Biochemist: The target is limonene-1,2-epoxide hydrolase from an unclassified Novosphingobium: MSNAELVRTFLERWDHSDIAGAFALMSTDIVYKNTGYPDAVGHEAVRNTLARLIDGTTPMTSVIHAVAENTDGIVMTERTDTLHHPNGAISFPVMGAFDVSNGLISGWRDYFDASIFKAG

The starting design is a 69-residue minibinder: MTEEEKREAQKELFRGSLRAKREILREQRGPNGKASKSQIDALQDYYDDKLKRFKELFGEEALKDFLKE

Modelled complex:
């Protein structure tokens, strides 16, 4: 499985609300960088950051427009992500970068315009 | 991955979302809060709705455990 294939599988698990399956693809020392939040290191910190955006009962879905893997094994994705809030879906473009180590995602960096989440 | 493991992971994430909402309410009701009364009331209603959905999905004992935190 290429690093790009691993990342596609990871995003697909989120598409299907397979929370446990998505976490199983992350290394225990994963560094998650999500725009507007402090870096999260490890599974518990990742869960705490994600919990500010989703509750796991509705999917966080991605439409992948492009994927590239560079010579260092970093996977880059151009996506449109959708948060399926009960009050209405929010879709936004995301550029992602992923590090892979020992067959697991060890870095997850999502870049997007965070002003779409300003509530006040 | 078992159905029990999937359900437990889902419950854990939902609990995290409840903590996030509770934290916001505590901050806005504190001395440095900037939300209006109507905004705080709306956040409380949303939080109460999420508590109800948590109980419906994961049961009374899970809700009681969360409320003890």

Where do they meet?

Structural biologist: Every structure and binding outcome here comes from prediction rather than measurement. The binder's first helix lies across a hydrophobic patch formed by target Ile19, Ala20, Leu50, Ala51 and Ile54, bordered by Arg47, Arg52 and the loop from Asp55 to Thr57. Its second helix also reaches that loop.

Biochemist: What happens with methionine in place of Leu13 and glutamine in place of Ala20 on the binder?

Structural biologist: Predicted binding is greatly reduced. Met13 gains target Arg47 and Gly56 but loses Ile19 and Ile54, while Gln20 adds target Ala51 to its Arg52 contact. Branched leucine may fit the patch better, though neither edit is isolated.

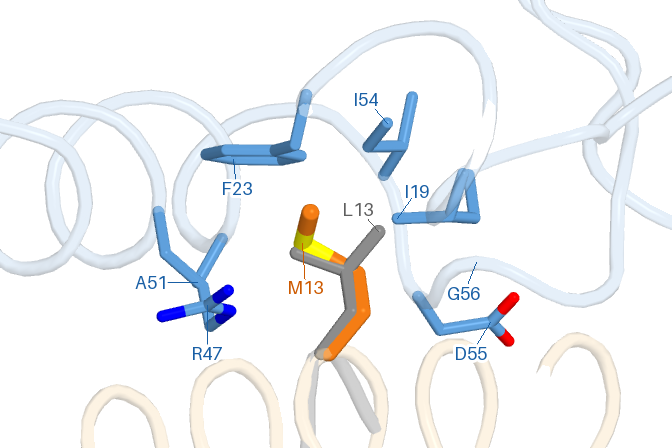
Methionine in place of Leu13 near target Ile19 and Ile54, with the old side chain gray, the new orange and target residues blue. Only one of the repeated predictions is pictured each time, with dashes for its possible hydrogen bonds; the text goes by what most predictions agree on, which may be fewer bonds.

Biochemist: And tryptophan in place of Ala9, with glutamine in place of Phe14?

Structural biologist: The calculation strongly disfavors them and finds no reliable pose. Ala9 sits against target Ile19 and Ala20, where tryptophan may not fit, and glutamine removes a ring resting on target Asp55 and Thr57.

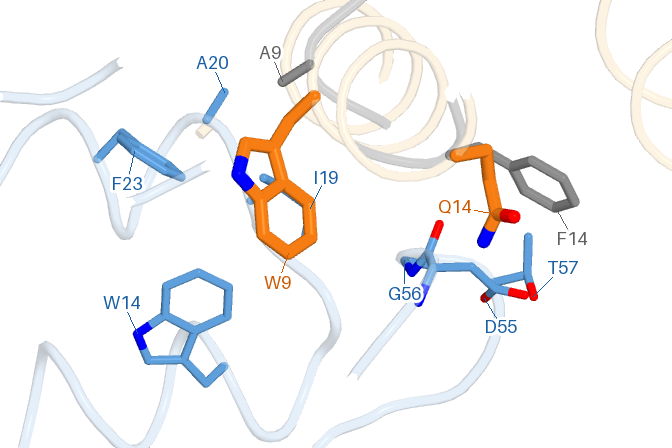
Tryptophan in place of Ala9 and glutamine in place of Phe14, overlaid on the earlier pose near target Ile19 and Asp55.

Biochemist: Serine in place of Lys50 and lysine in place of Arg53?

Structural biologist: This second-helix pair is predicted to be highly deleterious. Lys53 gains a hydrogen bond to target Thr57, and binder Tyr46 meets target Pro86, but Lys50's salt bridge to target Asp55 disappears. That charge pairing probably outweighs the gains.

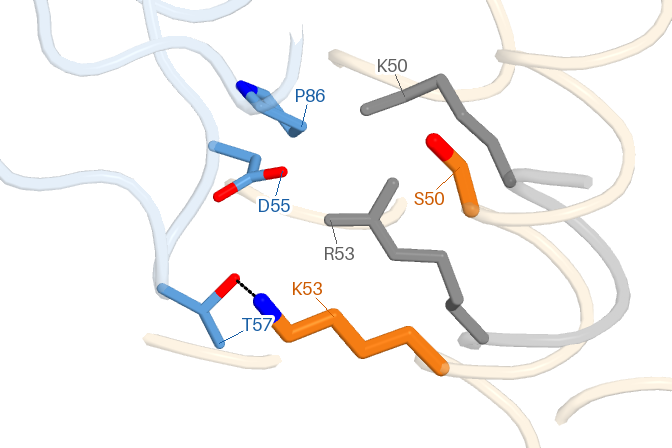
Serine in place of Lys50 and lysine in place of Arg53, near target Asp55, Thr57 and Pro86.

Biochemist: What about leucine in place of Glu12?

Structural biologist: Predicted binding is improved, and this becomes the running best. Both side chains lie against target Arg47, but leucine may better suit the arginine's hydrocarbon stem. The gain comes despite binder Gln10 losing its hydrogen bond to the backbone of target Gly56.

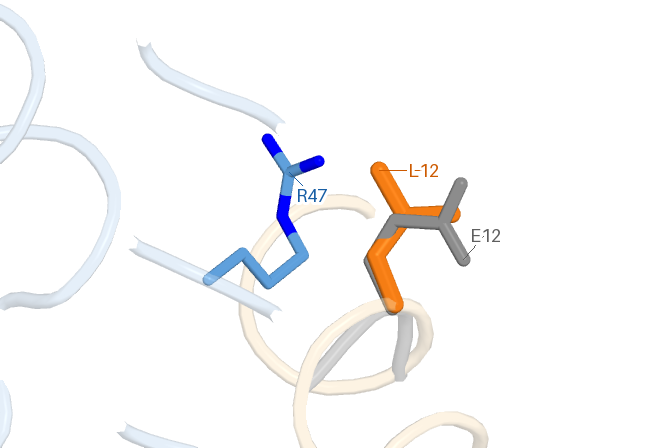
Leucine in place of Glu12, beside target Arg47.

Biochemist: Building on that, tryptophan in place of Phe14?

Structural biologist: It is strongly disfavored by the calculation. Phenylalanine rests on target Asp55 and Thr57, whereas this design cannot be placed with confidence. The larger ring may be hard to accommodate in this sequence.

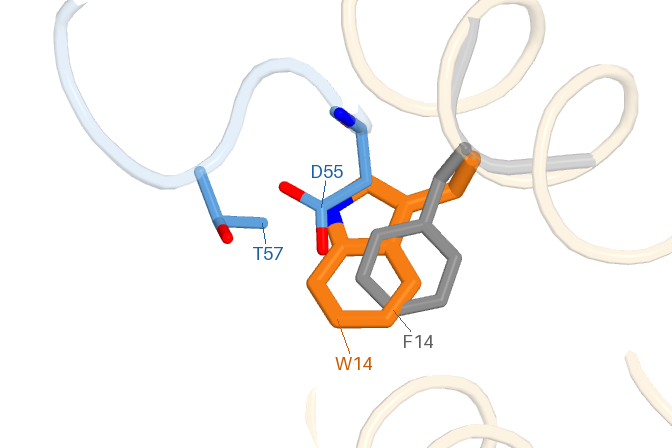
Tryptophan in place of Phe14, overlaid on the earlier pose near target Asp55 and Thr57.

Biochemist: Glutamate in place of Ala9 and asparagine in place of Glu23?

Structural biologist: Predicted binding falls sharply. Glu9 gains a salt bridge to target Arg47 but leaves Ile19, and Asn23 loses the bridge to target Arg52. The new ion pair apparently cannot cover those losses.

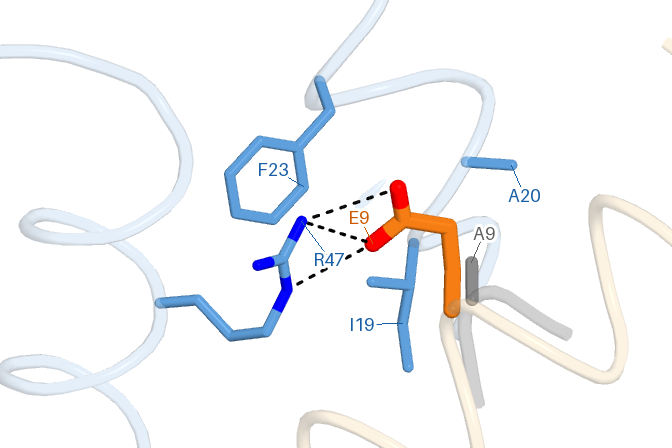
Glutamate in place of Ala9, near target Ile19, Ala20 and Arg47.

Biochemist: How about isoleucine in place of Leu13, with serine in place of both Arg53 and Leu57?

Structural biologist: That is predicted to be very deleterious, with no dependable pose. Leu13 fills the central patch, while the other two only graze target Thr57. Isoleucine's branching near the backbone could spoil the fit, or the serines could weaken the second helix.

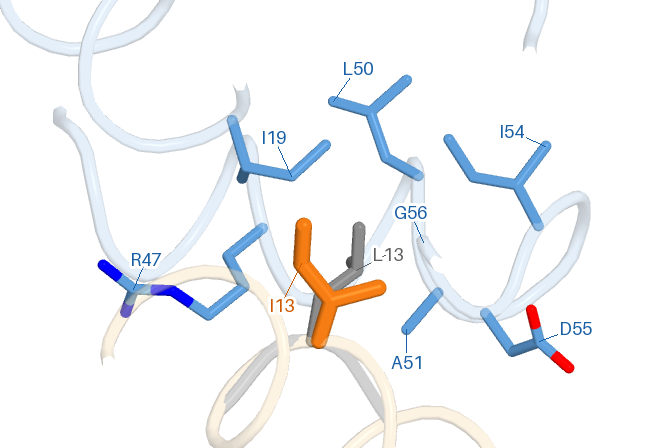
Isoleucine in place of Leu13, overlaid on the earlier pose near target Leu50, Ala51 and Ile54.

Biochemist: Leucine in place of Gln10 and histidine in place of Lys50?

Structural biologist: The calculation heavily disfavors this design and leaves its placement uncertain. Gln10 only brushes the target, but Lys50 pairs with target Asp55. Shorter, mostly uncharged histidine is probably a poor substitute.

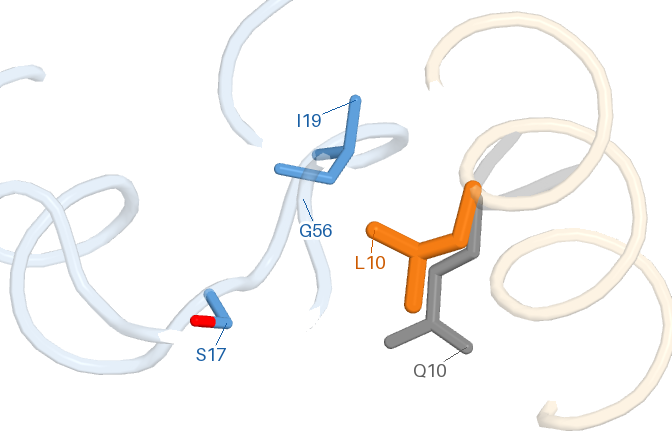
Leucine in place of Gln10, overlaid on the earlier pose near target Ser17, Ile19 and Gly56.

Biochemist: Glutamine in place of Glu5, asparagine in place of Ala9 and alanine in place of Glu23?

Structural biologist: Predicted binding is much reduced, and no clear pose emerges. Glu5 hardly reaches target Ala20, so likelier causes are a polar Asn9 against target Ile19, or removal of the charge facing target Arg52.

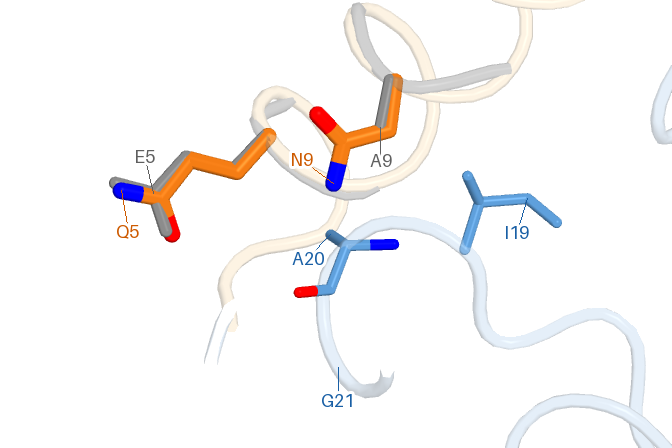
Glutamine in place of Glu5 and asparagine in place of Ala9, overlaid on the earlier pose near target Ile19 and Ala20.

Biochemist: Phenylalanine in place of Ser17 and serine in place of Tyr46?

Structural biologist: They are strongly disfavored by the calculation, which cannot settle on a pose. Binder Ser17 lies against target Asp55, where a ring may crowd the loop. Tyr46 has no consistent target contact but could support the binder's fold.

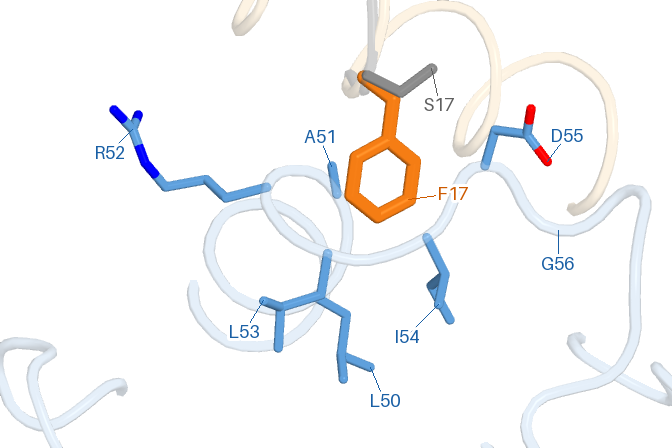
Phenylalanine in place of Ser17, overlaid on the earlier pose near target Ala51, Arg52 and Asp55.

Biochemist: What does tyrosine in place of Ala20 do?

Structural biologist: It is predicted to be neutral, so the running best stands. Either residue contacts target Arg52, suggesting room for a ring. Binder Gln10 regains its hydrogen bond to target Gly56, without evident benefit.

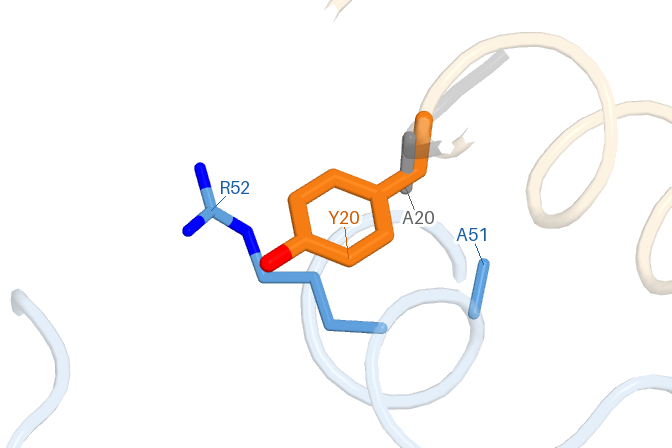
Tyrosine in place of Ala20, near target Ala51 and Arg52.

Biochemist: Proline in place of Met1, alanine in place of Gly16 and histidine in place of Ala20?

Structural biologist: The trio is predicted to be beneficial and is carried forward. Pro1, in the opening loop, touches target Gly21 as well as Ala20. Ala16 skims target Arg47 and Asn48 besides Ala51, and His20 keeps the target Arg52 contact. Binder Gln10 hydrogen-bonds to target Gly56, and binder Leu13 reaches target Arg47. Alanine may steady the helix, but no single edit can take the credit.

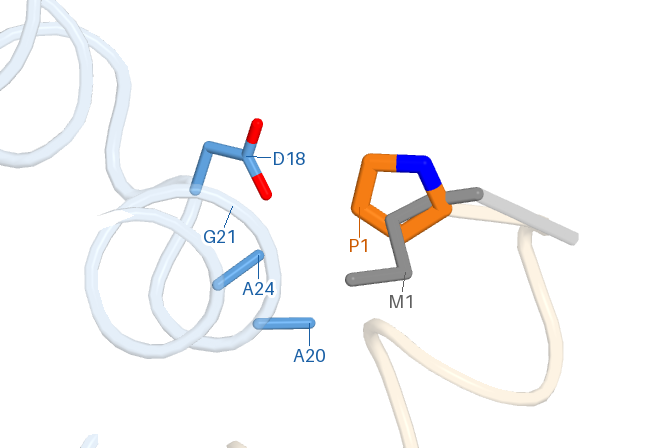
Proline in place of Met1, near target Ala20 and Gly21.

Biochemist: Lysine in place of Phe14, with glutamate in place of both Ala16 and Ser17?

Structural biologist: Predicted binding drops steeply, with no trustworthy pose. Phe14 covers target Asp55 and Thr57 and now shares a backbone hydrogen bond with that aspartate. Losing the ring and bringing negative charges near it could both hurt.

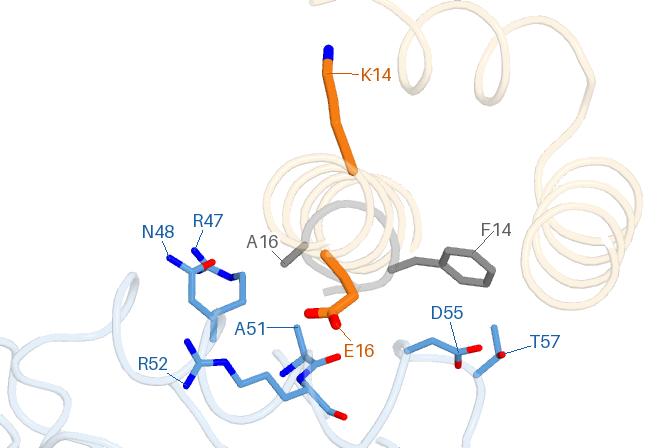
Lysine in place of Phe14 and glutamate in place of Ala16, overlaid on the earlier pose near target Arg47 and Asp55.

Biochemist: And phenylalanine in place of Lys6?

Structural biologist: The calculation strongly disfavors it, leaving the pose unresolved. Lys6 only grazes target Asp18 and Ala20, so the contacts don't explain so large an effect.

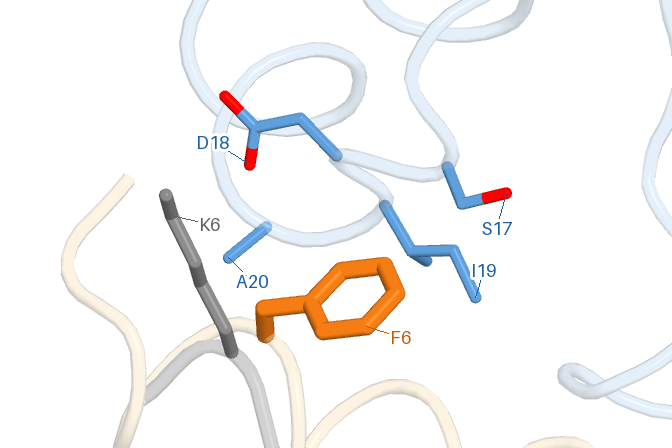
Phenylalanine in place of Lys6, overlaid on the earlier pose near target Asp18 and Ala20.

Biochemist: Glutamine in place of Glu8, together with tryptophan in place of Phe14?

Structural biologist: This design is favored by the calculation and becomes the running best. Trp14 lies on target Asp55 and Gly56 and hydrogen-bonds to Thr57, while Phe14's backbone bond and binder Gln10's hydrogen bond are lost. Gln8, like Glu8, makes no lasting target contact. Tryptophan offers a broader ring and a hydrogen-bond donor, yet it is disfavored in the earlier design, so its effect presumably depends on Gln8 or the edits at binder positions 1, 16 and 20.

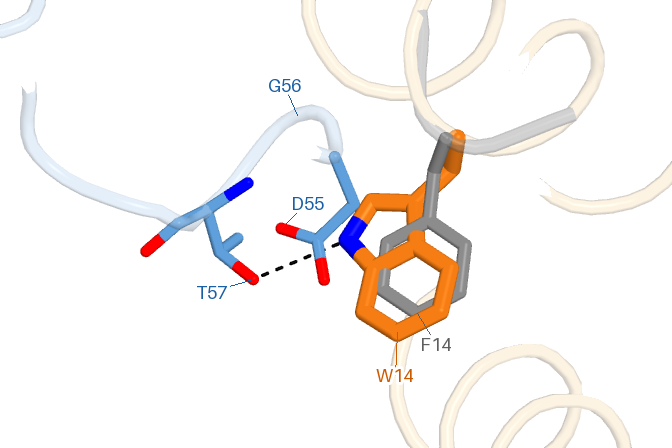
Tryptophan in place of Phe14, near target Asp55, Gly56 and Thr57.

Biochemist: Phenylalanine in place of Leu12?

Structural biologist: It is predicted to be highly deleterious, and no convincing pose remains. Leucine fits against target Arg47, where a rigid ring may be too bulky.

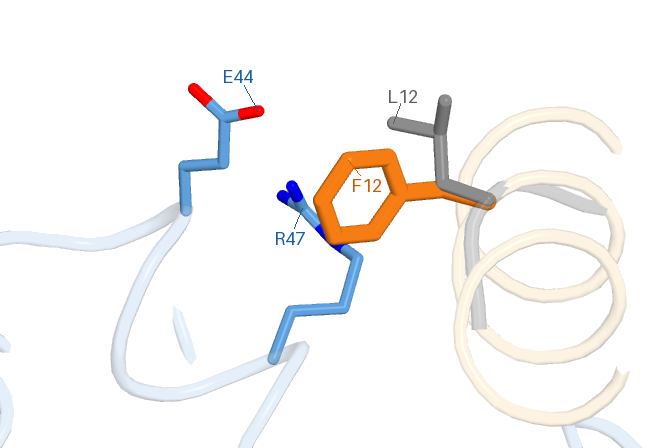
Phenylalanine in place of Leu12, overlaid on the earlier pose near target Glu44 and Arg47.

Biochemist: Arginine in place of Trp14 and phenylalanine in place of Leu57?

Structural biologist: Predicted binding is far weaker, and the placement is unclear. Leu57 scarcely meets target Thr57, so losing tryptophan's ring over that loop seems the likelier cause.

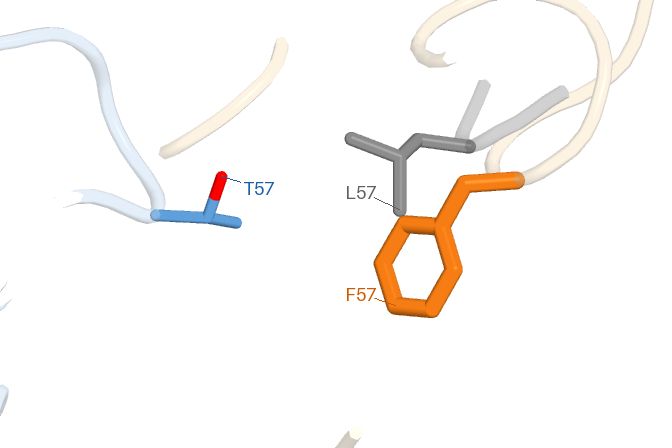
Phenylalanine in place of Leu57, overlaid on the earlier pose near target Thr57.

Biochemist: Aspartate in place of Glu5 and methionine in place of Leu12?

Structural biologist: The calculation heavily disfavors the pair. The binder shifts, position 5 loses its light touch on target Ala20, and positions 12 and 13 both leave target Arg47. Flexible methionine may hold that edge less well, or aspartate may weaken the helix.

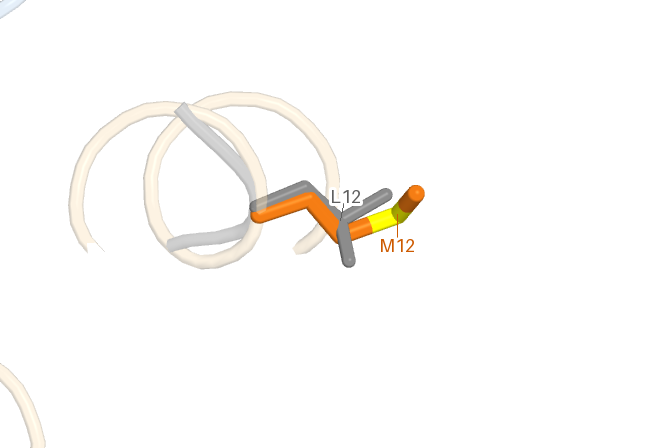
Methionine in place of Leu12, with the old binder overlaid on the new pose.

Biochemist: Which design is best overall?

Structural biologist: The one carrying Pro1, Gln8, Leu12, Trp14, Ala16 and His20, with a confidently modelled interface and predicted binding far better than at the start: PTEEEKRQAQKLLWRASLRHKREILREQRGPNGKASKSQIDALQDYYDDKLKRFKELFGEEALKDFLKE

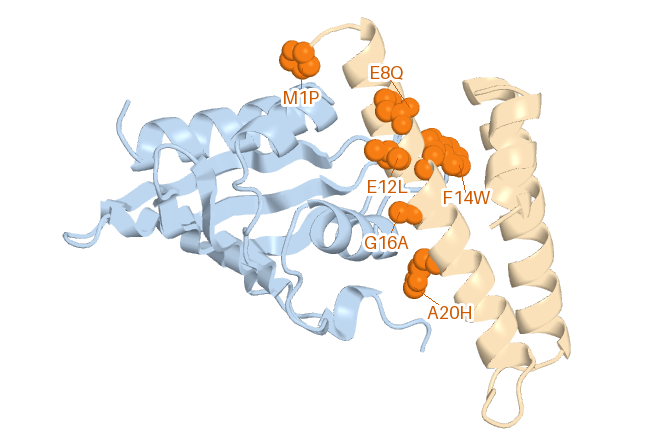
The whole final complex, target pale blue and binder pale orange, with side chains that differ from the start as orange spheres.

Biochemist: So what does this target want from a binder?

Structural biologist: The predictions favor a helix with Leu13 on the hydrophobic patch, small Ala9 against target Ile19 and Ala20, and Leu12 along target Arg47. At the target's Asp55 loop, they favor an aromatic residue at binder position 14, tryptophan only in a suitable context, with small Ser17 nearby and Lys50 supplying a salt bridge. Binder position 20 tolerates a ring beside target Arg52, and Pro1, Ala16 and His20 are favored as a group.

They disfavor phenylalanine at binder positions 6 and 12. Less certainly, because those edits come in combinations, they argue against bulky or polar residues at 9, bulk or negative charge at 17, and giving up Leu13, the ring at 14 or the charge at 50.